The target is a bacterial protein annotated as containing a ribosomal protein L7/L12 C-terminal domain. Its site consists mainly of strands and adjoining loops, including stretches near both ends of the chain, where charged side chains lie among nonpolar ones.

Target sequence: MVEKKIVDPKHYGLPPRTVLIKMGQKKFIIVIKRKSRIIMKDALMILKKAEIIKTKISGASVELEITAPICSKSIKFLKENGIKILKEIQD

Starting minibinder, 80 residues: NNNFFKEAFKNIPVEFVPEKGTDIWVGYMLFEGIELDFYIDKNGRVVRTLADEPLSKKQRSYLSDLKEVAKDAFRRYMAQ

In silico complex, binder last:
């Protein structure tokens, strides 16, 4: 049975404050809850974290979950590097 | 006319994954190439919706119908 669960980021070599969700064996979601706009500096750090996970778990996929605005350059950068962005939408 | 669009949507598959440690299930729907994740509580209410692409104005106009499809699918899933 597949389920989503929060996992210990340190197990995957990530800083302890990283919010990391695992779904199944190889799907991971990095959650960023802050309200300030996500810019290229943040996107570079997100990709670094994703590469750390992929080093530990062969074939892992990494997605980004956000509620904050994200600049168009950062969107393009993350998508070009295989990171799907899930953004909360309002009615 | 609007009944036609509701009828066309009712067969869109929705897959459910429980969120461990909560009373939330996440329903996954593919709508026009966009992934929609509906967070549904134990009472069948959609409490969060995430998308992997921005929705057009026309797509947003269907959102309440798509939520109803997800809630109907959730009721069936929970009845198993």
């Amino acid at each position: 049975m597949v389920e989503k669960k929060i996992v210990d980021p340190k197990h995957y070599g990530l800083p302890p404050r990283t919010v990391l969700i695992k779904m199944g064996q190889k799907k991971f979601i990095i959650v960023i809850k802050r309200k300030s706009r996500i810019i290229m500096k943040d996107a570079l750090m997100i990709l670094k974290k994703a590469e750390i996970i992929k080093t530990k778990i062969s074939g892992a996929s990494v997605e980004l979950e956000i509620t904050a605005p994200i600049c168009s350059k950062s969107i393009k950068f993350l998508k070009e590097n295989g990171i799907k962005i899930l953004k909360e939408i309002q009615d | 006319n609007n009944n036609f669009f509701k009828e066309a949507f009712k067969n869109i598959p929705v897959e459910f994954v429980p969120e461990k440690g909560t009373d939330i299930w996440v329903g996954y729907m593919l709508f026009e190439g966009i992934e929609l994740d509906f967070y549904i509580d134990k009472n069948g209410r959609v409490v969060r919706t995430l998308a992997d692409e921005p929705l057009s104005k026309k797509q947003r106009s269907y959102l309440s119908d798509l939520k109803e499809v997800a809630k109907d699918a959730f009721r069936r899933y929970m009845a198993q």

All structures and binding effects here are computed estimates that await confirmation by experiment. Each trial alters the parent sequence, meaning the best design so far, and only improvements are carried forward.

The first trial changes R to H at position 60, in the binder's second helix, where arginine hydrogen-bonds to the backbone of target Q90 and D91. Predicted affinity stays about as it is, and the parent sequence stands. Histidine rests against D91, which suggests that the hydrogen bonds are dispensable or that this contact compensates for them.

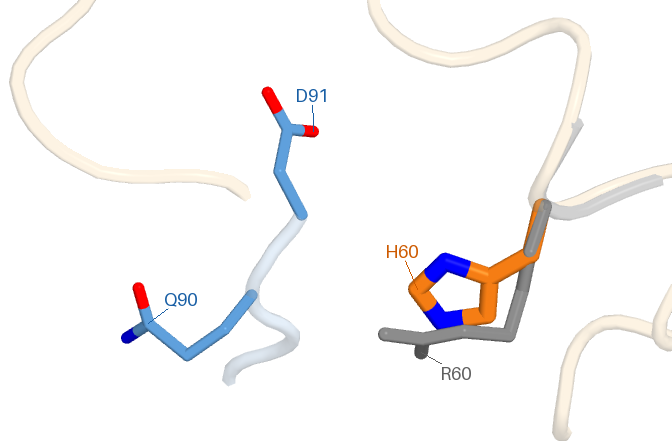
R to H at position 60 beside target Q90 and D91, with the old side chain gray, the new one orange and target residues blue. Only one of the repeated predictions is pictured each time, with dashes for its possible hydrogen bonds; only those that persist from model to model count as bonds in the text.

Consider L to E at position 50, in the fourth strand, where leucine lies against target E65, L86, K87 and E88. Computed binding worsens greatly. No reliable bound arrangement emerges, plausibly because a carboxylate is unwelcome between two target glutamates.

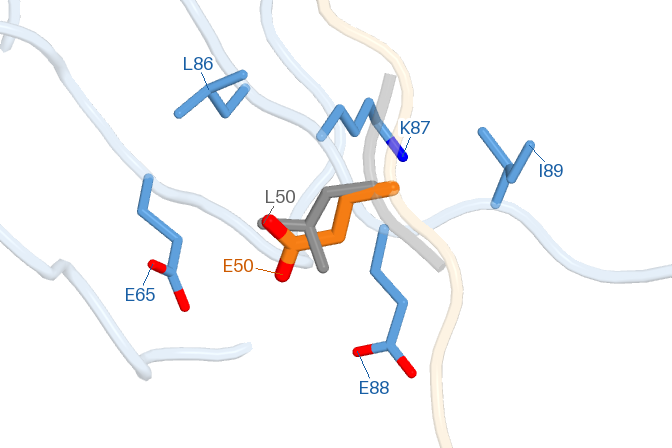
L to E at position 50, overlaid on the earlier design's pose, with target E65 and L86 through I89.

The next trial pairs K to V at position 20 with D to R at position 37. The loop lysine forms a salt bridge with target E3 but sits near the like-charged K5, while the third-strand aspartate only grazes target L86. This variant is expected to bind more strongly and becomes the parent sequence. Valine keeps the backbone hydrogen bond to target K4, arginine pairs with target E63 and covers L86, and binder Y39 gains a hydrogen bond to target E65. Better charge matching at either position could contribute.

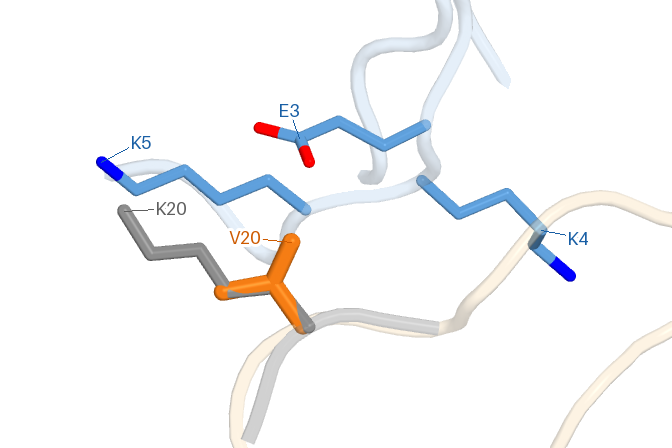
K to V at position 20, with target E3, K4 and K5.

V to R at position 17 comes together with E to D at position 53. The first-strand valine contacts target V2, E3 and K4, and the loop glutamate pairs with target K79. Predicted affinity falls sharply. The binder cannot be placed with confidence, and the effects of the two substitutions cannot be separated.

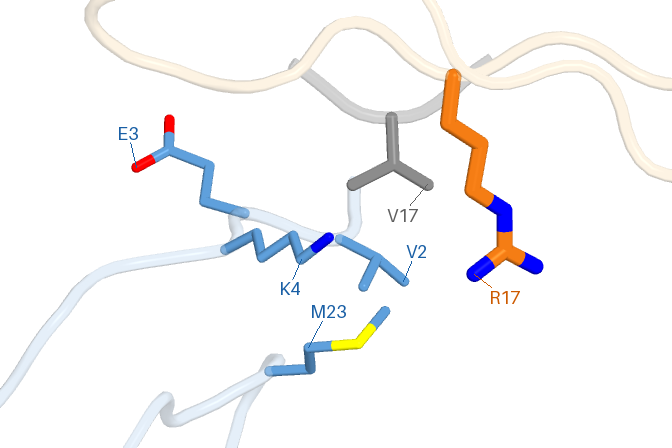
V to R at position 17, with target V2, E3, K4 and M23.

Take L to N at position 63, a second-helix residue that leans on target I89. Modelled binding worsens. Asparagine makes only glancing contact, and binder R60 loses its hydrogen bond to target Q90. The isoleucine probably needs a nonpolar partner.

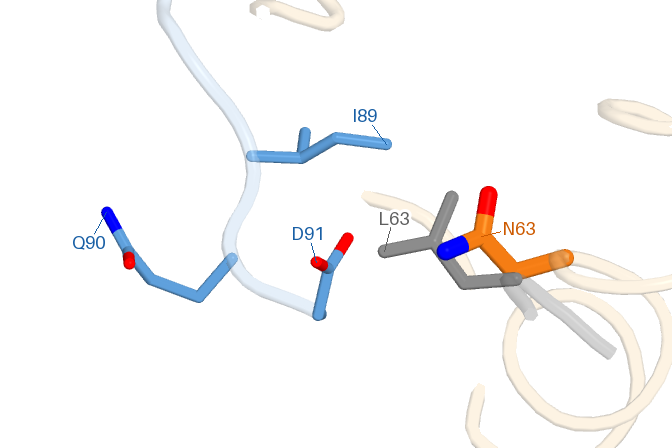
L to N at position 63, with target I89, Q90 and D91.

L to E at position 50 returns in the current parent sequence, where leucine still meets target E65 and L86 through E88. The variant is expected to bind far more weakly. This time the model places the glutamate close to target E65, while binder Y39 loses its hydrogen bond to E65 and binder R48 its salt bridge to E88. Repulsion appears to unsettle the neighboring polar contacts.

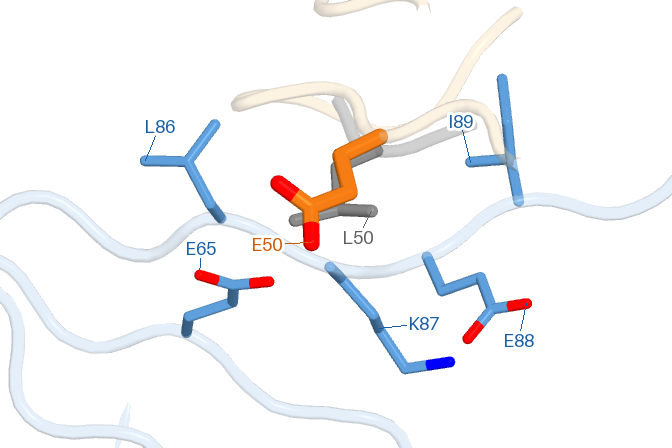
L to E at position 50, with target E65 and L86 through I89.

R to Y at position 37 replaces the arginine that pairs with target E63 and lies over L86, near K84. The substitution weakens predicted affinity. Tyrosine touches target M23 and L86 and hydrogen-bonds to K27 and E63, but binder Y28 and Y39 lose their respective contacts with target M23 and E65. The new contacts seemingly fail to repay these losses and that of the salt bridge.

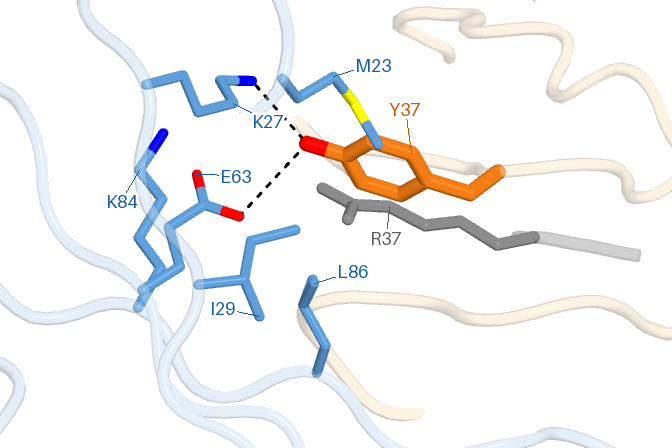
R to Y at position 37, with target M23, K27, E63, K84 and L86.

Consider V to T at position 17, where valine nestles against target V2, E3 and K4. Computed binding declines. Threonine retains only E3, and binder Y28 parts from target M23. Because the two side chains are nearly the same shape, the polar hydroxyl is the likely cause.

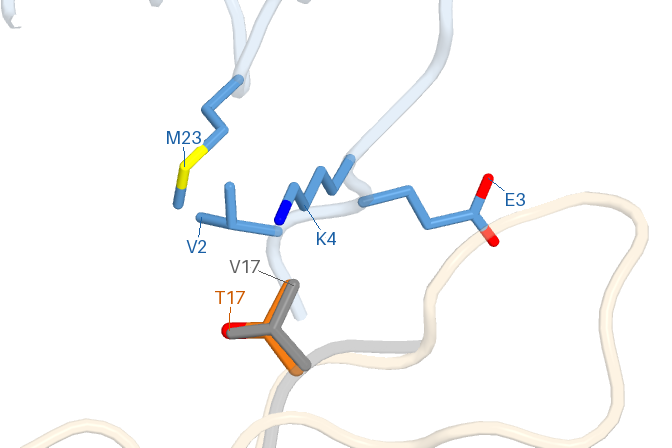
V to T at position 17, with target V2, E3, K4 and M23.

V to W at position 17 puts an aromatic ring in place of the same valine. Much weaker binding is expected than for the parent sequence. Of valine's partners, tryptophan keeps only target V2, so size seems to matter here as well as nonpolar character.

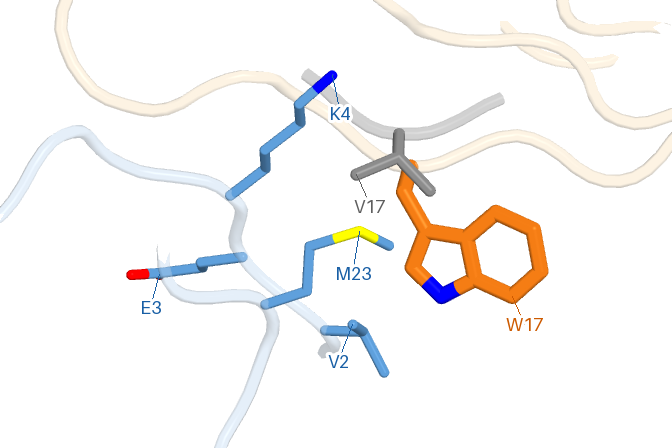
V to W at position 17, with target V2, E3, K4 and M23.

V to N at position 17 is next combined with P to N at position 18. Beside the valine, proline touches target E3 and shares a backbone hydrogen bond with K4. Predicted affinity drops steeply. Both asparagines merely brush target V2, and that hydrogen bond disappears. The first strand probably loosens from the target, though neither substitution can be blamed alone.

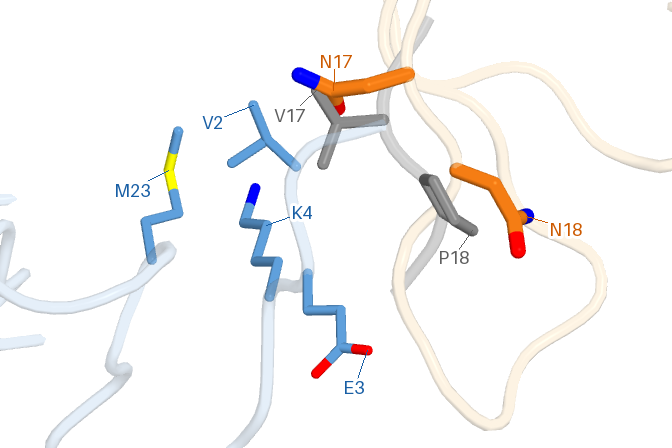
V to N at position 17 and P to N at position 18, with target V2, E3, K4 and M23.

Now take L to T at position 50, the leucine seated among target E65, L86, K87 and E88. Modelled binding is far worse, and no dependable complex is obtained. Threonine is uncharged, so repulsion cannot be the whole story at this position, and leucine's nonpolar bulk probably matters in itself.

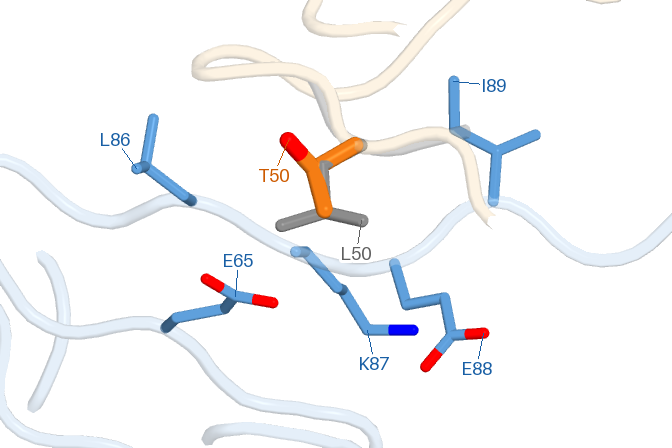
L to T at position 50, with target E65 and L86 through I89.

V to E at position 17 introduces an acid where valine meets target V2, E3 and K4. The variant is expected to bind much more weakly. Glutamate scarcely reaches the target, and binder P18, Y28 and Y39 lose contacts with target K4, M23 and E65, respectively. A charge near E3 seems a poor replacement for compact packing.

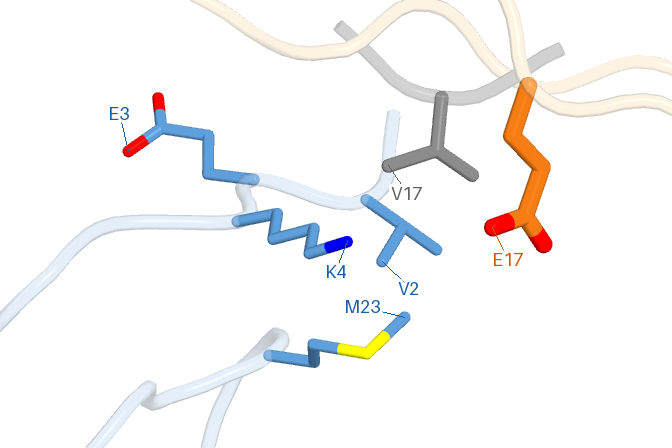
V to E at position 17, with target V2, E3, K4 and M23.

V to K at position 20 restores the starting residue where valine touches target E3 and K5, with binder R37 left in place. Predicted affinity weakens, even though lysine regains its salt bridge to E3. Valine therefore helps in its own right in this background, perhaps because it is less flexible and brings no positive charge near target K5.

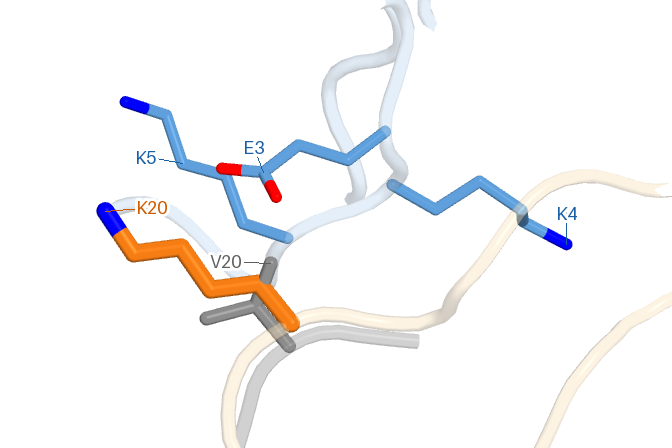
V to K at position 20, with target E3, K4 and K5.

Consider D to S at position 52, a loop residue lying against target K84. Computed binding improves, and serine joins the parent sequence. It only skims target I85 and L86, while binder V17 gains contact with target M23, binder E35 settles against K84, and binder R48 loses its salt bridge to target E65. A small neutral residue may let the loop sit more easily, but the contacts give no clear explanation.

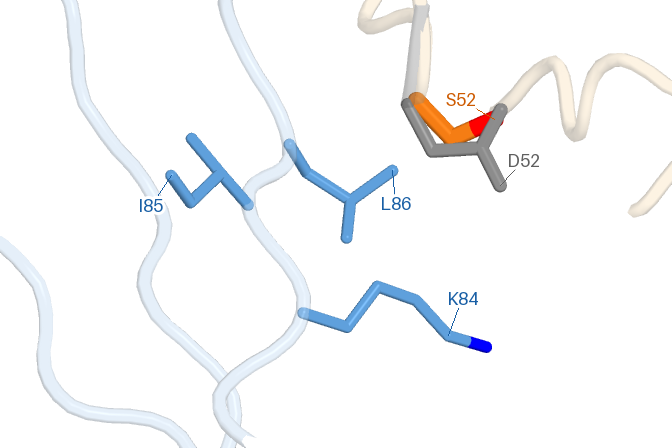
D to S at position 52, with target K84, I85 and L86.

E to Y at position 35 replaces a third-strand glutamate that pairs with target K84 and lies near the like-charged E63. The variant is expected to bind more weakly than the parent sequence. Tyrosine still touches K84 but cannot form the salt bridge, which apparently outweighs any relief from repulsion.

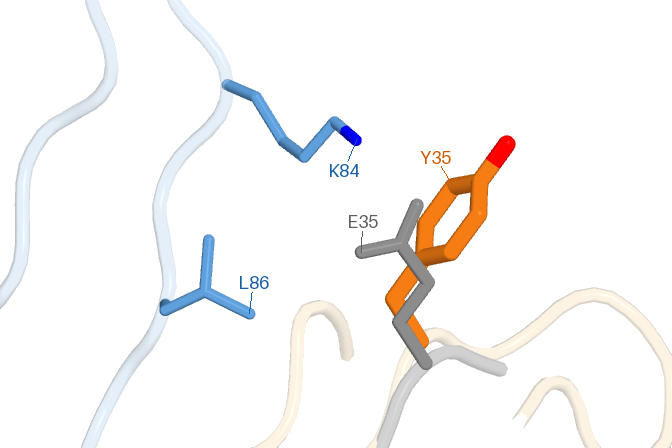
E to Y at position 35, with target K84 and L86.

E to L at position 19 alters a loop residue in only faint contact with target K4 and I21. Predicted affinity rises, and the substitution is carried forward. Leucine lies along target K4 and K5, and binder Y28 now touches and hydrogen-bonds to K4. Lysine has a long hydrocarbon stem, which may explain why a nonpolar neighbor serves better here than an opposite charge.

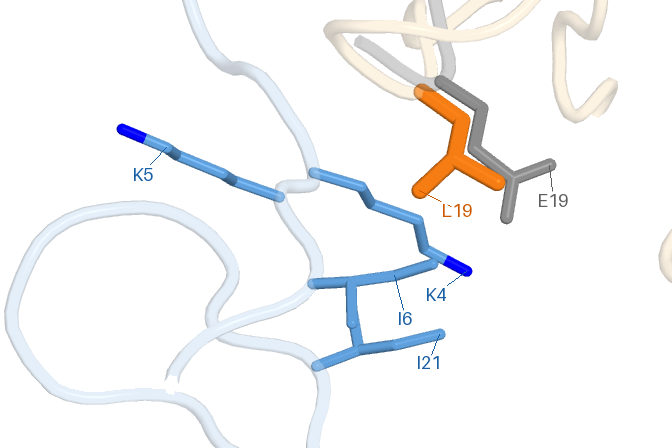
E to L at position 19, with target K4, K5, I6 and I21.

Take V to N at position 17 on its own, with valine still against target V2, E3 and K4. Modelled binding worsens. Asparagine touches V2 and K4 and hydrogen-bonds to the V2 backbone, but both it and binder P18 lose their packing with E3. The added bond presumably does not cover the cost of taking an amide out of water.

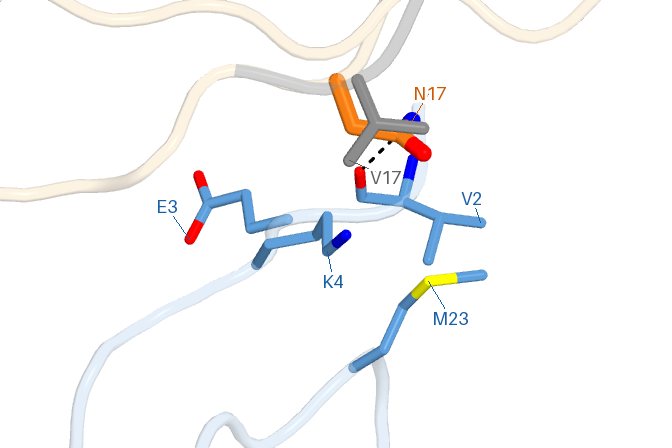
V to N at position 17, with target V2, E3, K4 and M23.

R to Q at position 37 accompanies T to N at position 49. Arginine now bridges target E63 and E65, near K4 and K84, while the fourth-strand threonine holds target I89 by packing and a backbone hydrogen bond. Binding is expected to be on par with the parent sequence, which is retained. Glutamine keeps contact with target L86 and sheds both the salt bridges and the repulsions, while asparagine keeps I89 and adds a hydrogen bond to target D91. These effects may cancel.

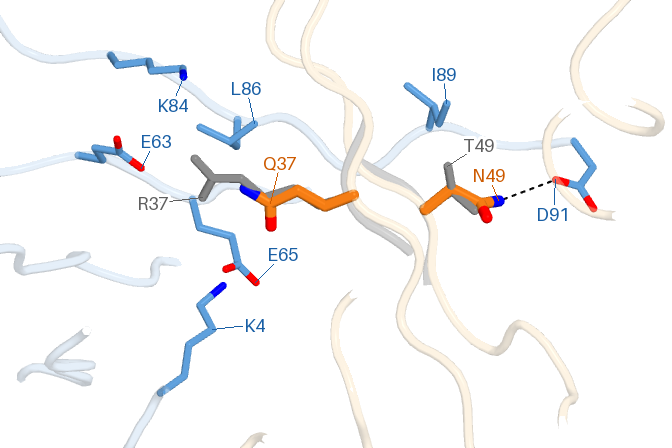
R to Q at position 37 and T to N at position 49, with target E63, E65, L86, I89 and D91.

T to K at position 49 changes the same threonine beside target I89. Predicted affinity is essentially unchanged, so threonine stays. Lysine preserves the backbone bond and pairs with target D91, but binder L55 loses contact with I89. The position seems to act chiefly through its backbone.

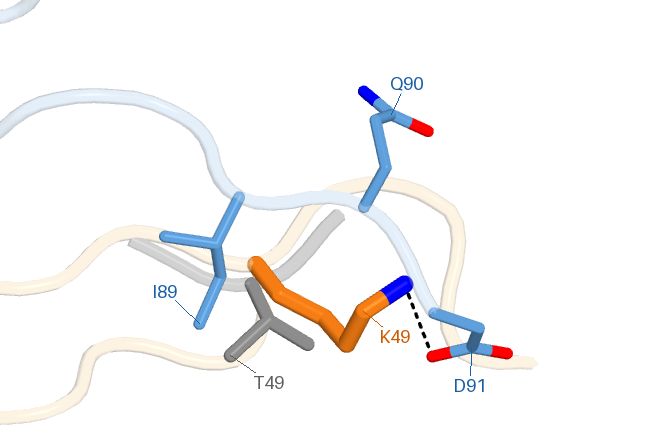
T to K at position 49, with target I89, Q90 and D91.

The best design overall carries E to L at position 19, K to V at position 20, D to R at position 37 and D to S at position 52. It is predicted to bind far better than the starting design, with a confidently modelled interface.

Final sequence: NNNFFKEAFKNIPVEFVPLVGTDIWVGYMLFEGIELRFYIDKNGRVVRTLASEPLSKKQRSYLSDLKEVAKDAFRRYMAQ

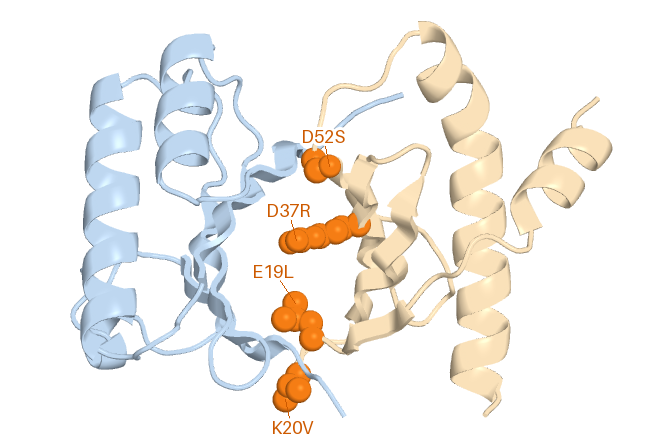
The final complex, with the target pale blue, the binder pale orange and side chains that differ from the start as orange spheres.

The predictions favor a binder that holds both ends of the target through backbone hydrogen bonds, from binder positions 18 and 20 to target K4 and from positions 49 and 51 to target I89 and K87. Around these bonds they favor nonpolar side chains: compact valines at 17 and 20, and leucines at 19, 50 and 63. An acid at 35 suits target K84, and a small neutral residue suits position 52. Arginine at 37 complements target E63 and E65, although glutamine does about as well when accompanied by asparagine at 49. Positions 49 and 60 tolerate the substitutions tried. The changes to avoid are polar, charged or bulky residues at 17, polar replacements for the leucines at 50 and 63, lysine at 20, and tyrosine at 35 or 37.